# Fitting a nanobody to an N-acetyltransferase domain

A surface that mixes hydrophobic side chains with acidic ones poses a chemical problem: a binder must cover the former without stripping water from the latter and leaving them unpaired. Here that surface spans strands and loops of an N-acetyltransferase domain-containing protein from the Terrabacteria group.

Target sequence: MVGGVVVQIDLETKRNSLDLLFVDGNHKGKDLGLTIWQAIEQAYPDTEVWETHTPYFEVRNIHFYVNKCGFQIVEFFNPAHPMEHVPNFPDAELFFRFEKRMK

Starting nanobody: EVQLQASGGGLVQAGGSLRLSCAASGRTSDILVMAWFRQAPGKEREFVTAIILIYDYTSYTDSVKGRFTISRDNAKNTVYLEMNSLKPEDTAVYYCATSPHANFRRLYEEDLYDYWGQGTQVTVSS

The two are predicted to dock like this:
């Protein structure tokens, strides 16, 4: 496996989610992650907004989404501002939410 | 289809340790997440821990942090739950579950997981 991607597509709202993007360790360093992401953007051209999340300590993911893919950090989830669907938001599970507005 | 076999439960004194195993078989190439949930008598099933296999990213519910560790072997079809400093409150049936979907924010959600094991009983005596 060279890499993979998991997305959720909402045809009604056109707010789509990038749930996971990964590259096999043997293929890192060739911008394969950006190539995969650009192919996904082209496959869903009607998208109005792409959304993704990553834990606060995943600095390589943050760099990739912001500096390579063009996402912006729009929200930070924490115990004082928890995700709505996590009933007992763990103190150690701090997540950034990113958006990329396409239109 | 994926079949999951959880094992390693038993009776242990408070302060003791156990190691649970969850072996996956069948169509395992699509598995991205493996998790442990538990259900104490008369309680709702609750999230314990999960691992996103390709990242080795782990998440734990607060009550087990520092005491439990999820890990996997090199074959990547088996995960383990090392349980140390066990308390009577840890008494439950422990279930392993798997998903072909990975989402950092949804690991706690039961409906992320498509396949569930039968469970293994852990009993911690005071």
């Amino acid at each position: 496996m060279v890499g993979g991607v998991v997305v959720q597509i909402d045809l009604e709202t056109k707010r789509n989610s990038l749930d996971l993007l990964f590259v096999d360790g043997n293929h890192k360093g060739k911008d394969l992650g950006l190539t995969i992401w650009q192919a996904i953007e082209q496959a869903y051209p009607d998208t109005e907004v792409w959304e993704t999340h990553t834990p606060y300590f995943e600095v390589r993911n943050i760099h990739f989404y912001v500096n390579k893919c063009g996402f912006q950090i729009v929200e930070f989830f924490n115990p004082a501002h928890p995700m709505e669907h996590v009933p007992n938001f763990p103190d150690a599970e701090l997540f950034f939410r990113f958006e990329k507005r396409m239109k | 289809e994926v079949q999951l076999q959880a094992s390693g439960g038993g009776l242990v004194q408070a302060g003791g340790s156990l190691r649970l195993s969850c072996a996956a078989s069948g169509r395992t190439s699509d598995i991205l997440v493996m998790a442990w949930f538990r259900q104490a008598p008369g309680k709702e099933r609750e999230f314990v821990t999960a691992i996103i296999l390709i990242y080795d990213y782990t998440s734990y519910t607060d009550s087990v942090k520092g005491r439990f560790t999820i890990s996997r072997d090199n074959a990547k079809n088996t995960v383990y739950l090392e349980m140390n400093s066990l308390k009577p409150e840890d008494t439950a049936v422990y279930y392993c579950a798997t998903s072909p979907h990975a989402n950092f924010r949804r690991l706690y959600e039961e409906d992320l997981y498509d396949y569930w094991g039968q469970g293994t009983q852990v009993t911690v005596s005071s």

All structures and changes in binding described here come from computation, not experiment. Residues are numbered sequentially along each chain, not by an antibody scheme, and CDR1, CDR2 and CDR3 are the nanobody's variable loops. Each candidate is made from the best design so far, the parent, and compared with it.

## 1. Ile54Leu/Tyr57Phe/Tyr108Asp

In CDR2, Ile54 rests against target Phe22, while Tyr57 lies on target Pro55 and Phe57 and hydrogen-bonds to Glu93. In CDR3, Tyr108 covers target Val86 and Pro90. Replacing all three is expected to hurt binding. The candidate cannot be placed reliably on the target. Losing a hydroxyl or putting a charge beside nonpolar residues could be responsible, but the effects cannot be separated.

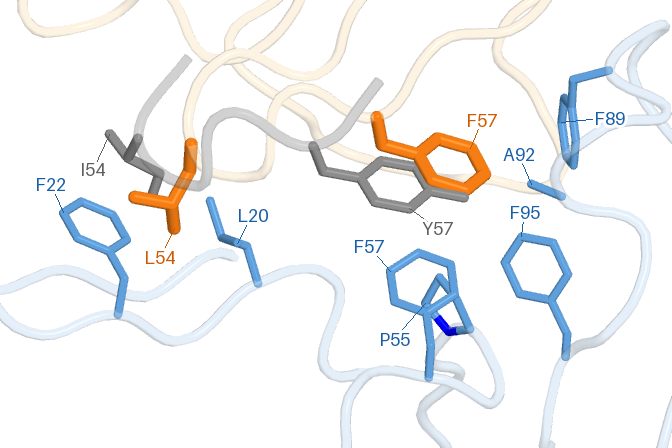
Tyr57Phe and Ile54Leu near target Phe22, Pro55 and Phe57, with old side chains gray, new ones orange and target residues blue. Here and below, any dashes link polar atoms that lie close in one sampled model; only those that persist from model to model count as bonds in the text.

## 2. Asn103His

Asn103 of CDR3 sits against target Asp19 and hydrogen-bonds to it. Histidine substitutes a ring for the amide, an edit expected to hurt. No dependable model of the complex emerges; perhaps the ring cannot be accommodated where the smaller amide fits.

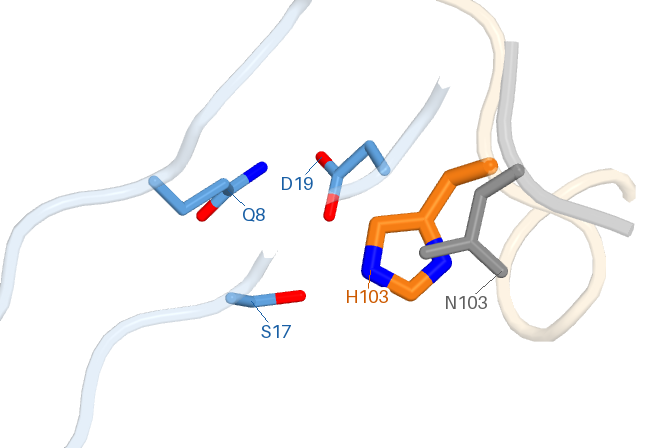
Asn103His beside target Gln8, Ser17 and Asp19.

## 3. Ser59Tyr

Ser59 of CDR2 forms a hydrogen bond with target Glu93. Tyrosine also offers a hydroxyl, on a much longer side chain. The expected effect is to hurt binding, and the nanobody's position becomes uncertain. A plausible reason is that the new hydroxyl overshoots the carboxylate that serine reaches.

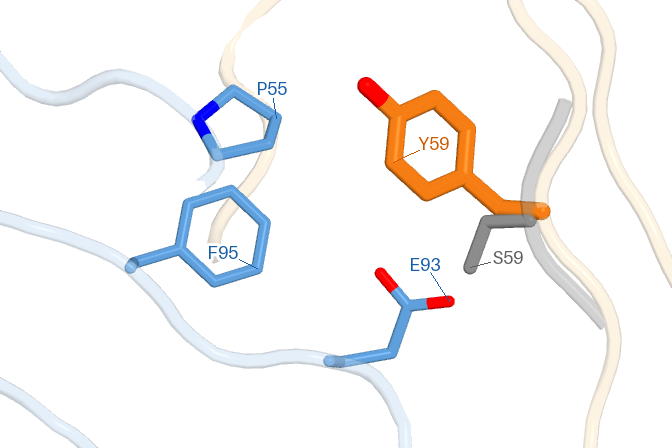
Ser59Tyr, laid onto the parent's pose, near target Pro55, Glu93 and Phe95.

## 4. Leu32Trp/Ile54Asn

Leu32 of CDR1 only grazes target Val6 and Leu20, and the binder's Ile54 meets target Phe22. Enlarging the first while making the second polar is expected to hurt. With no trustworthy structure, crowding by tryptophan and loss of hydrophobic contact both remain possible causes.

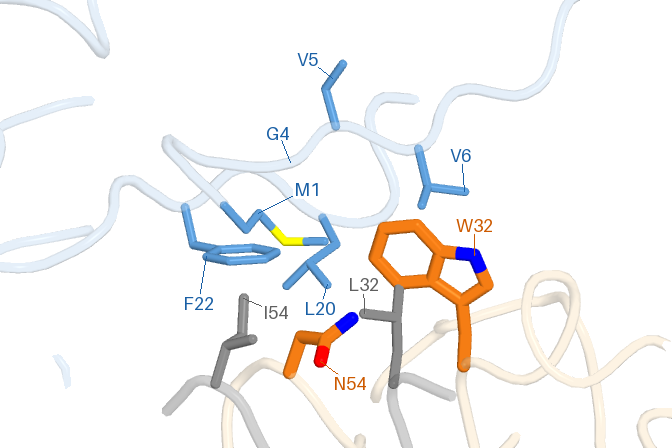
Leu32Trp/Ile54Asn with target Val6, Leu20 and Phe22.

## 5. Phe104Val

The ring of Phe104 in CDR3 nestles against target Pro55 and Phe95. Valine is also hydrophobic, but shorter and branched. This exchange is expected to hurt, and it leaves the binding mode unresolved. Valine probably lacks the reach to fill the space the ring occupies.

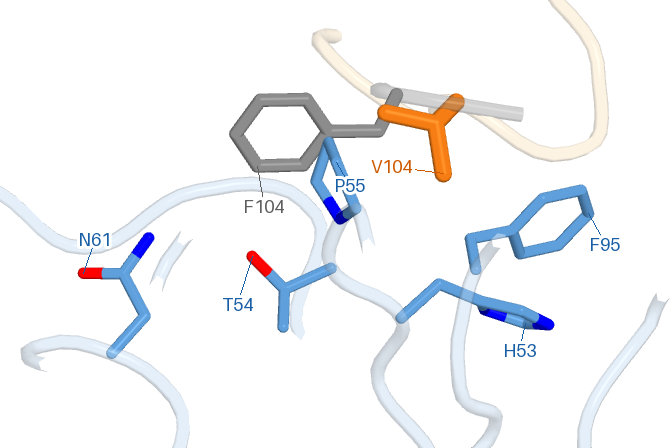
Phe104Val facing target Thr54, Pro55 and Phe95.

## 6. Phe104Asp/Glu109Thr

The same ring on target Pro55 and Phe95 now becomes aspartate, and the binder's Glu109, which brushes target His85, becomes threonine. Together the edits are expected to hurt. The new contacts cannot be established, although burying a short, charged side chain against nonpolar rings would plausibly be costly.

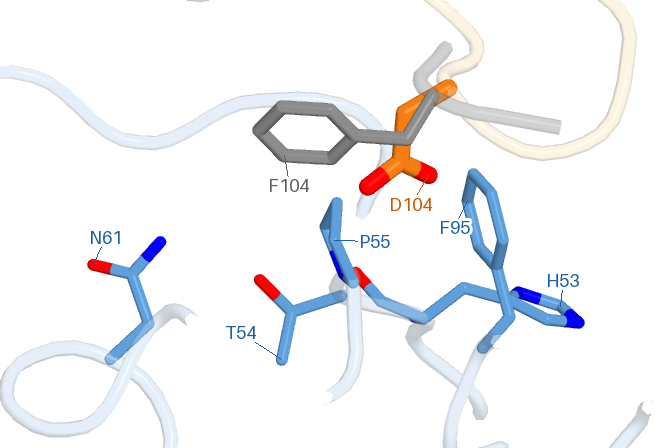
Phe104Asp near target His53, Pro55 and Phe95.

## 7. Ala102Val/Tyr108Asn

Within CDR3, Ala102 touches target Leu20, and Tyr108 spans target Val86 and Pro90. One side chain grows while the other shrinks, a combination expected to hurt. The candidate finds no convincing orientation. Either added bulk or the missing aromatic surface might explain this, and the starting design remains the parent.

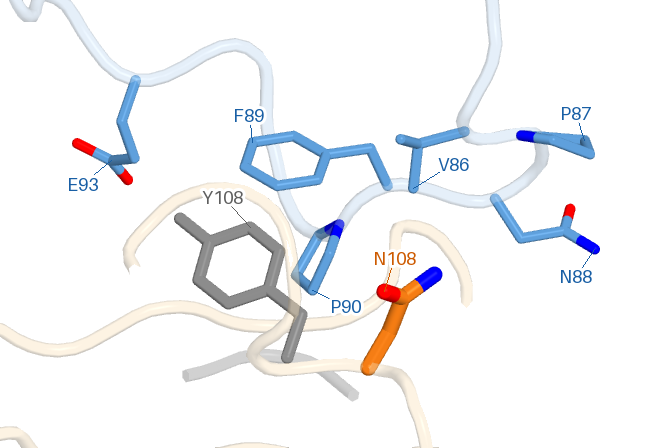
Tyr108Asn beside target Val86, Phe89 and Pro90.

## 8. Phe104Tyr/Arg105Leu

The binder's Phe104, on target Pro55 and Phe95, gains a hydroxyl. Leucine replaces its neighbor Arg105, which forms a salt bridge with target Glu51, hydrogen-bonds to His53 and lies along His53 and Met83. The pair is expected to help, and this candidate becomes the parent.

Tyr104 keeps the ring's contacts and adds target Thr54. Leu105 gives up the polar bonds but touches target His53, Met83, Phe89 and Phe95, while framework Asp62 loses contact with target Pro90. Broader hydrophobic burial may outweigh the lost salt bridge, though neither edit can be credited alone.

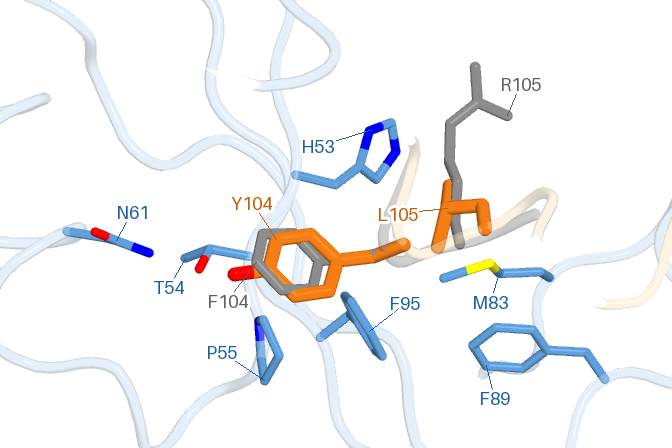
Phe104Tyr/Arg105Leu among target His53, Pro55, Met83, Phe89 and Phe95.

## 9. Tyr108Arg

In this parent, Tyr108 leans on target Val86. Arginine in its place is expected to help, so the edit is carried forward. Arg108 lies against target Pro90, and the binder's Leu105 now reaches target Val86. No salt bridge appears; the flexible side chain may instead let CDR3 settle more closely against the target loop.

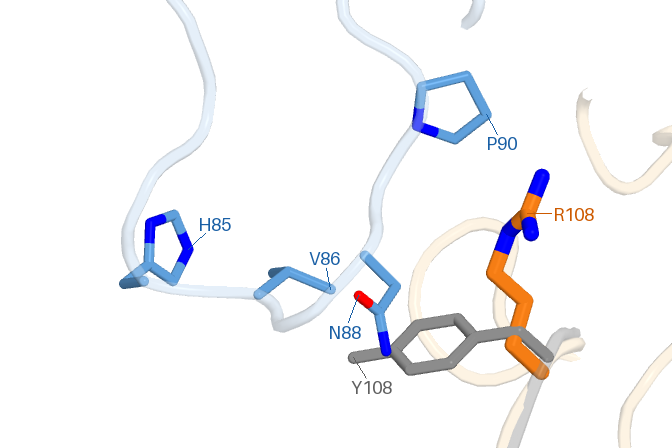
Tyr108Arg alongside target Val86, Asn88 and Pro90.

## 10. Ile54Leu

The binder's Ile54, against target Phe22, changes to its isomer, this time alone. Moving the branch point is expected to hurt. Leu54 still touches target Phe22, so the contacts do not explain the difference.

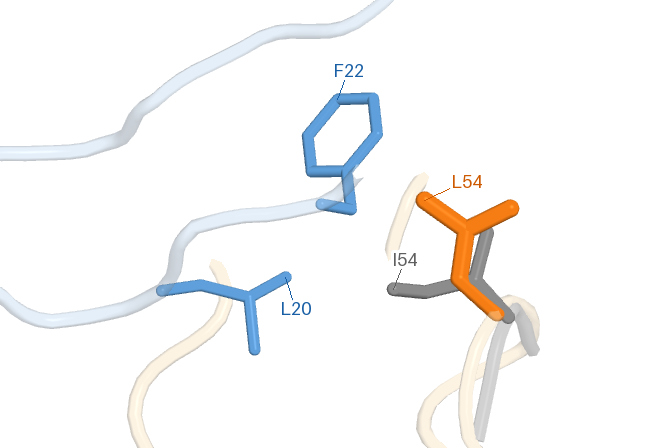
Ile54Leu next to target Leu20 and Phe22.

## 11. Tyr57Trp

The parent's Tyr57 contacts target Pro55, Phe57 and Phe95 and hydrogen-bonds to Glu93. Tryptophan, with its larger ring system, is expected to hurt greatly. It retains target Pro55 and Phe95 but loses Phe57 and the bond to Glu93. The site appears to favor tyrosine's particular shape and hydroxyl over aromatic area as such.

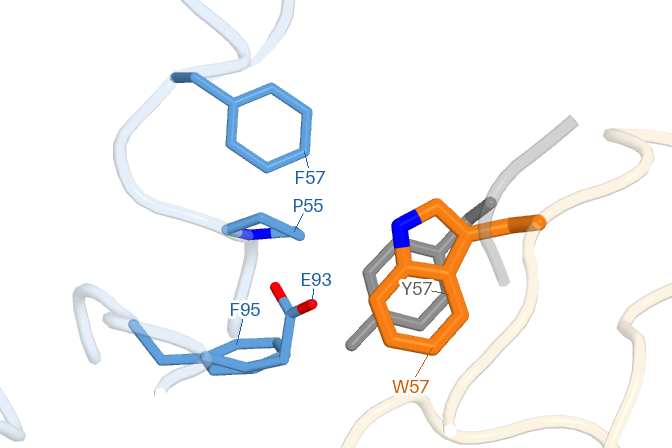
Tyr57Trp with target Pro55, Phe57, Glu93 and Phe95.

## 12. Tyr55Arg

Tyr55 of CDR2 rests on target Leu20 and hydrogen-bonds to the backbone of Leu21. A change to arginine is expected to help and passes into the parent. Arg55 preserves both interactions and adds a salt bridge to target Glu58, which also gains a hydrogen bond from the binder's Tyr104. Arginine probably suits this spot because it combines a nonpolar stem with a positive tip.

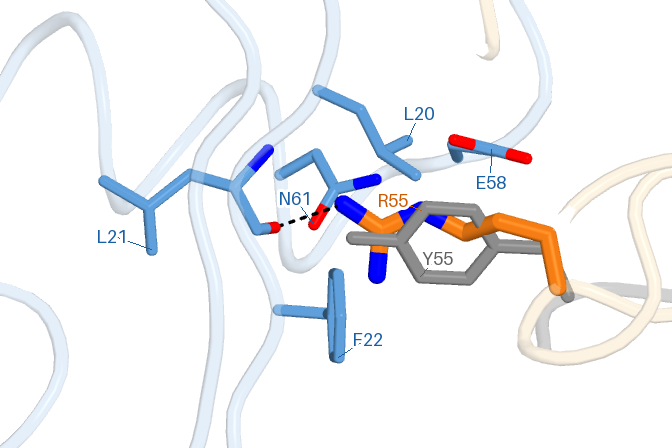
Tyr55Arg near target Leu20, Leu21 and Glu58.

## 13. Tyr57Asn

Asparagine replaces the binder's Tyr57, whose ring meets target Pro55, Phe57 and Phe95 and whose hydroxyl pairs with Glu93. The edit is expected to hurt severely, and no reliable complex results. A short amide presumably can neither cover the hydrophobic patch nor reach the carboxylate, again suggesting a specific fit for tyrosine.

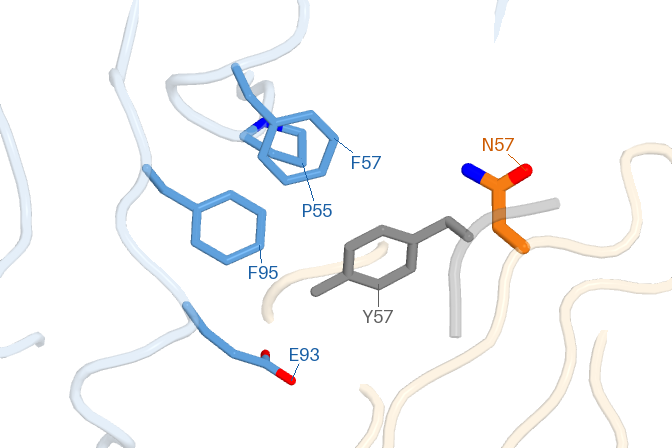
Tyr57Asn opposite target Pro55, Phe57, Glu93 and Phe95.

## 14. Asn103Phe

The binder's Asn103, hydrogen-bonded to target Asp19, becomes a nonpolar ring. This is expected to hurt by a wide margin. The nanobody adopts a different pose, in which Phe103 makes a backbone-to-backbone hydrogen bond with target Leu21 and contacts Thr54, Pro55 and Phe95. The new ring occupies the patch used by the parent's Tyr104, so its contacts probably come at the expense of a better arrangement.

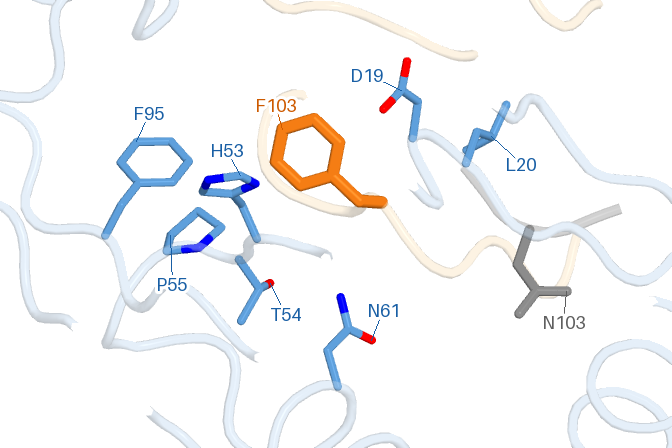
Asn103Phe, with the parent laid onto the new pose, near target Asp19, Thr54, Pro55 and Phe95.

## 15. Ala102His

Only a methyl group extends from the binder's Ala102 toward target Leu20. Installing histidine is expected to hurt badly. The candidate's placement is too uncertain to interpret, but there may simply be no room for a ring.

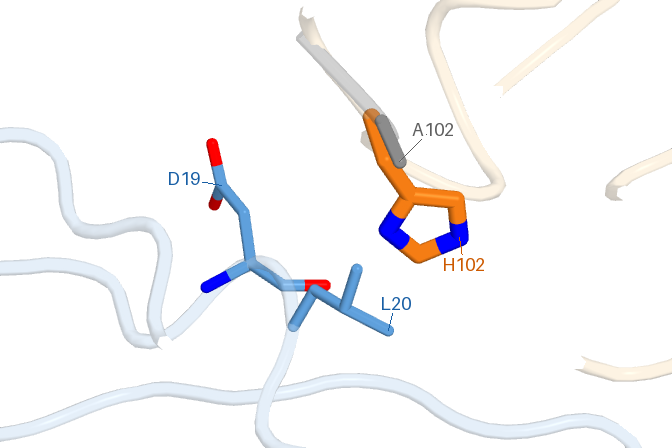
Ala102His beside target Asp19 and Leu20.

## 16. Ser29Asp/Ile54Val/Asn103Ser

Each CDR receives an edit. Ser29 has no steady partner, Ile54 touches target Phe22, and Asn103 hydrogen-bonds to target Asp19. The combination is expected to help, and all three edits are kept.

Asp29 skims target Met1, Val54 stays on target Phe22, and Ser103 remains against target Asp19 without the hydrogen bond. The binder's Arg55 also loses its salt bridge to target Glu58. These contacts do not account for the gain, which cannot be assigned to any one edit.

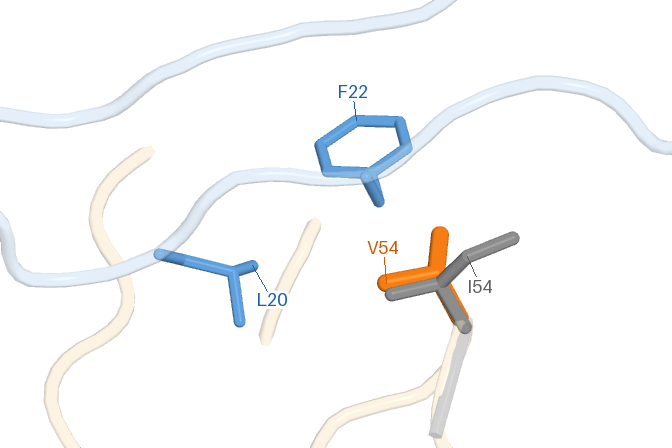
Ile54Val against target Leu20 and Phe22.

## 17. Ile52Tyr/Ala102Ser

Two binder residues border target Leu20: Ile52 of CDR2 loosely and Ala102 more closely. Giving each a hydroxyl-bearing side chain is expected to hurt greatly. No clear binding mode survives. Tyrosine may crowd the interface, or serine may bury an unpaired hydroxyl against the leucine.

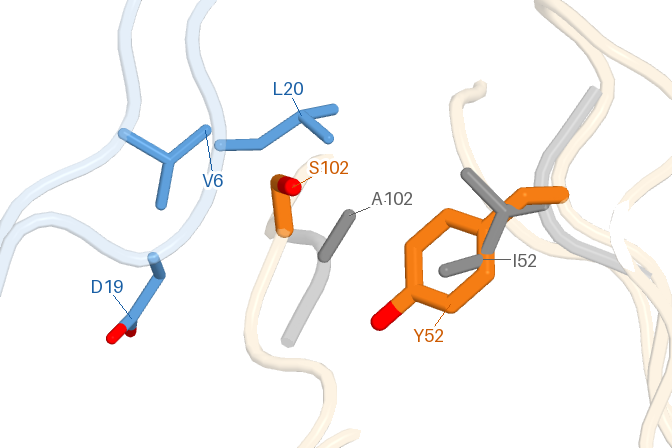
Ile52Tyr/Ala102Ser, laid onto the parent's pose, near target Val6, Asp19 and Leu20.

## 18. Ser103Asp

The parent's Ser103 adjoins target Asp19. Aspartate here is expected to hurt. Asp103 gains a hydrogen bond to target Gln8, and the binder's Arg55 recovers its salt bridge with target Glu58. However, the new carboxylate sits against target Asp19, and repulsion between the like charges probably outweighs those gains.

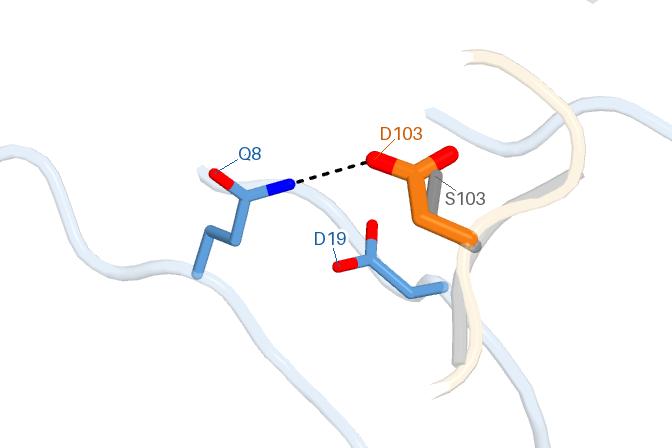
Ser103Asp with target Gln8 and Asp19.

## 19. Ser59Leu/Ala102Ser/Tyr104Leu

In the parent, Ser59 hydrogen-bonds to target Glu93, Ala102 meets target Leu20, and Tyr104 lies on target Pro55 and Phe95 while bonding to Glu58. Changing all three is expected to hurt severely. The complex cannot be modelled with confidence. Removing the hydrogen-bonding hydroxyls and an aromatic ring is a plausible cause, though each edit's share is unknown.

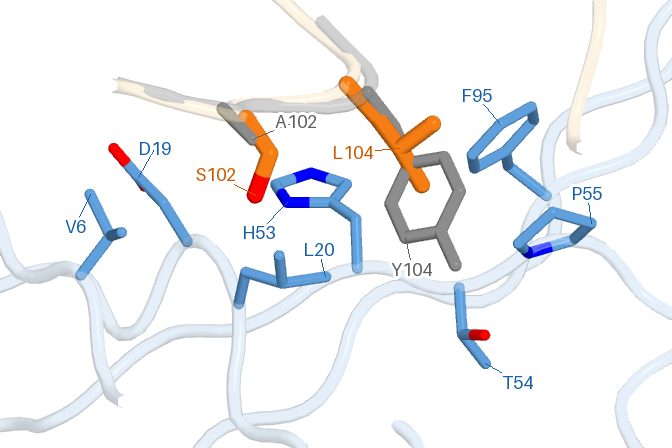
Tyr104Leu and Ala102Ser, laid onto the parent's pose, near target Leu20, Pro55 and Phe95.

## What the target favors

The best design is candidate 16, which carries Ser29Asp/Ile54Val/Tyr55Arg/Asn103Ser/Phe104Tyr/Arg105Leu/Tyr108Arg. It is predicted to bind far better than the starting nanobody, and its interface is modelled with confidence.

Final sequence: EVQLQASGGGLVQAGGSLRLSCAASGRTDDILVMAWFRQAPGKEREFVTAIILVRDYTSYTDSVKGRFTISRDNAKNTVYLEMNSLKPEDTAVYYCATSPHASYLRLREEDLYDYWGQGTQVTVSS

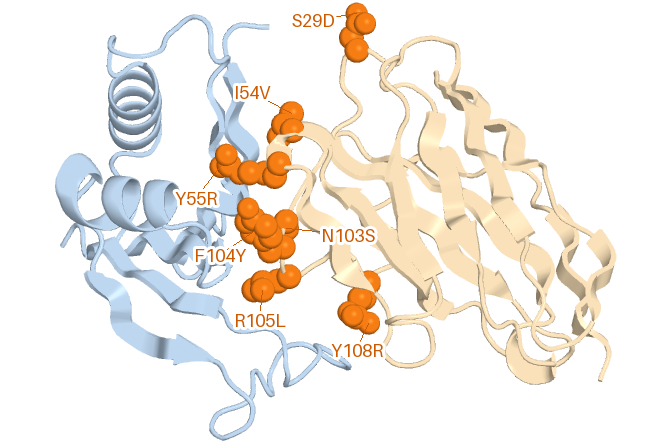
The final complex, with the target pale blue, the binder pale orange and side chains that differ from the start as orange spheres.

The predictions favor an aromatic center, with binder tyrosines at 57 and 104 covering target Pro55 and Phe95 and hydrogen-bonding to Glu93 and Glu58, respectively. Beside them, the binder's Leu105, introduced together with Tyr104, spreads over target His53, Met83, Val86 and Phe89. Arginine is preferred to tyrosine at binder position 108, against target Pro90, and at 55, against target Leu20 and the Leu21 backbone.

Around this center, the favored binder side chains are mostly compact: serine at 59 for target Glu93, alanine at 102 for target Leu20, and a small, neutral polar residue at 103 beside target Asp19. Valine or isoleucine at 54 suits target Phe22, which the binder's Leu32 also covers in the final model.

The predictions argue against removing the ring at binder position 57 or 104, enlarging it at 57, using leucine at 54, introducing rings at 59, 102 or 103, and placing a negative charge next to target Asp19.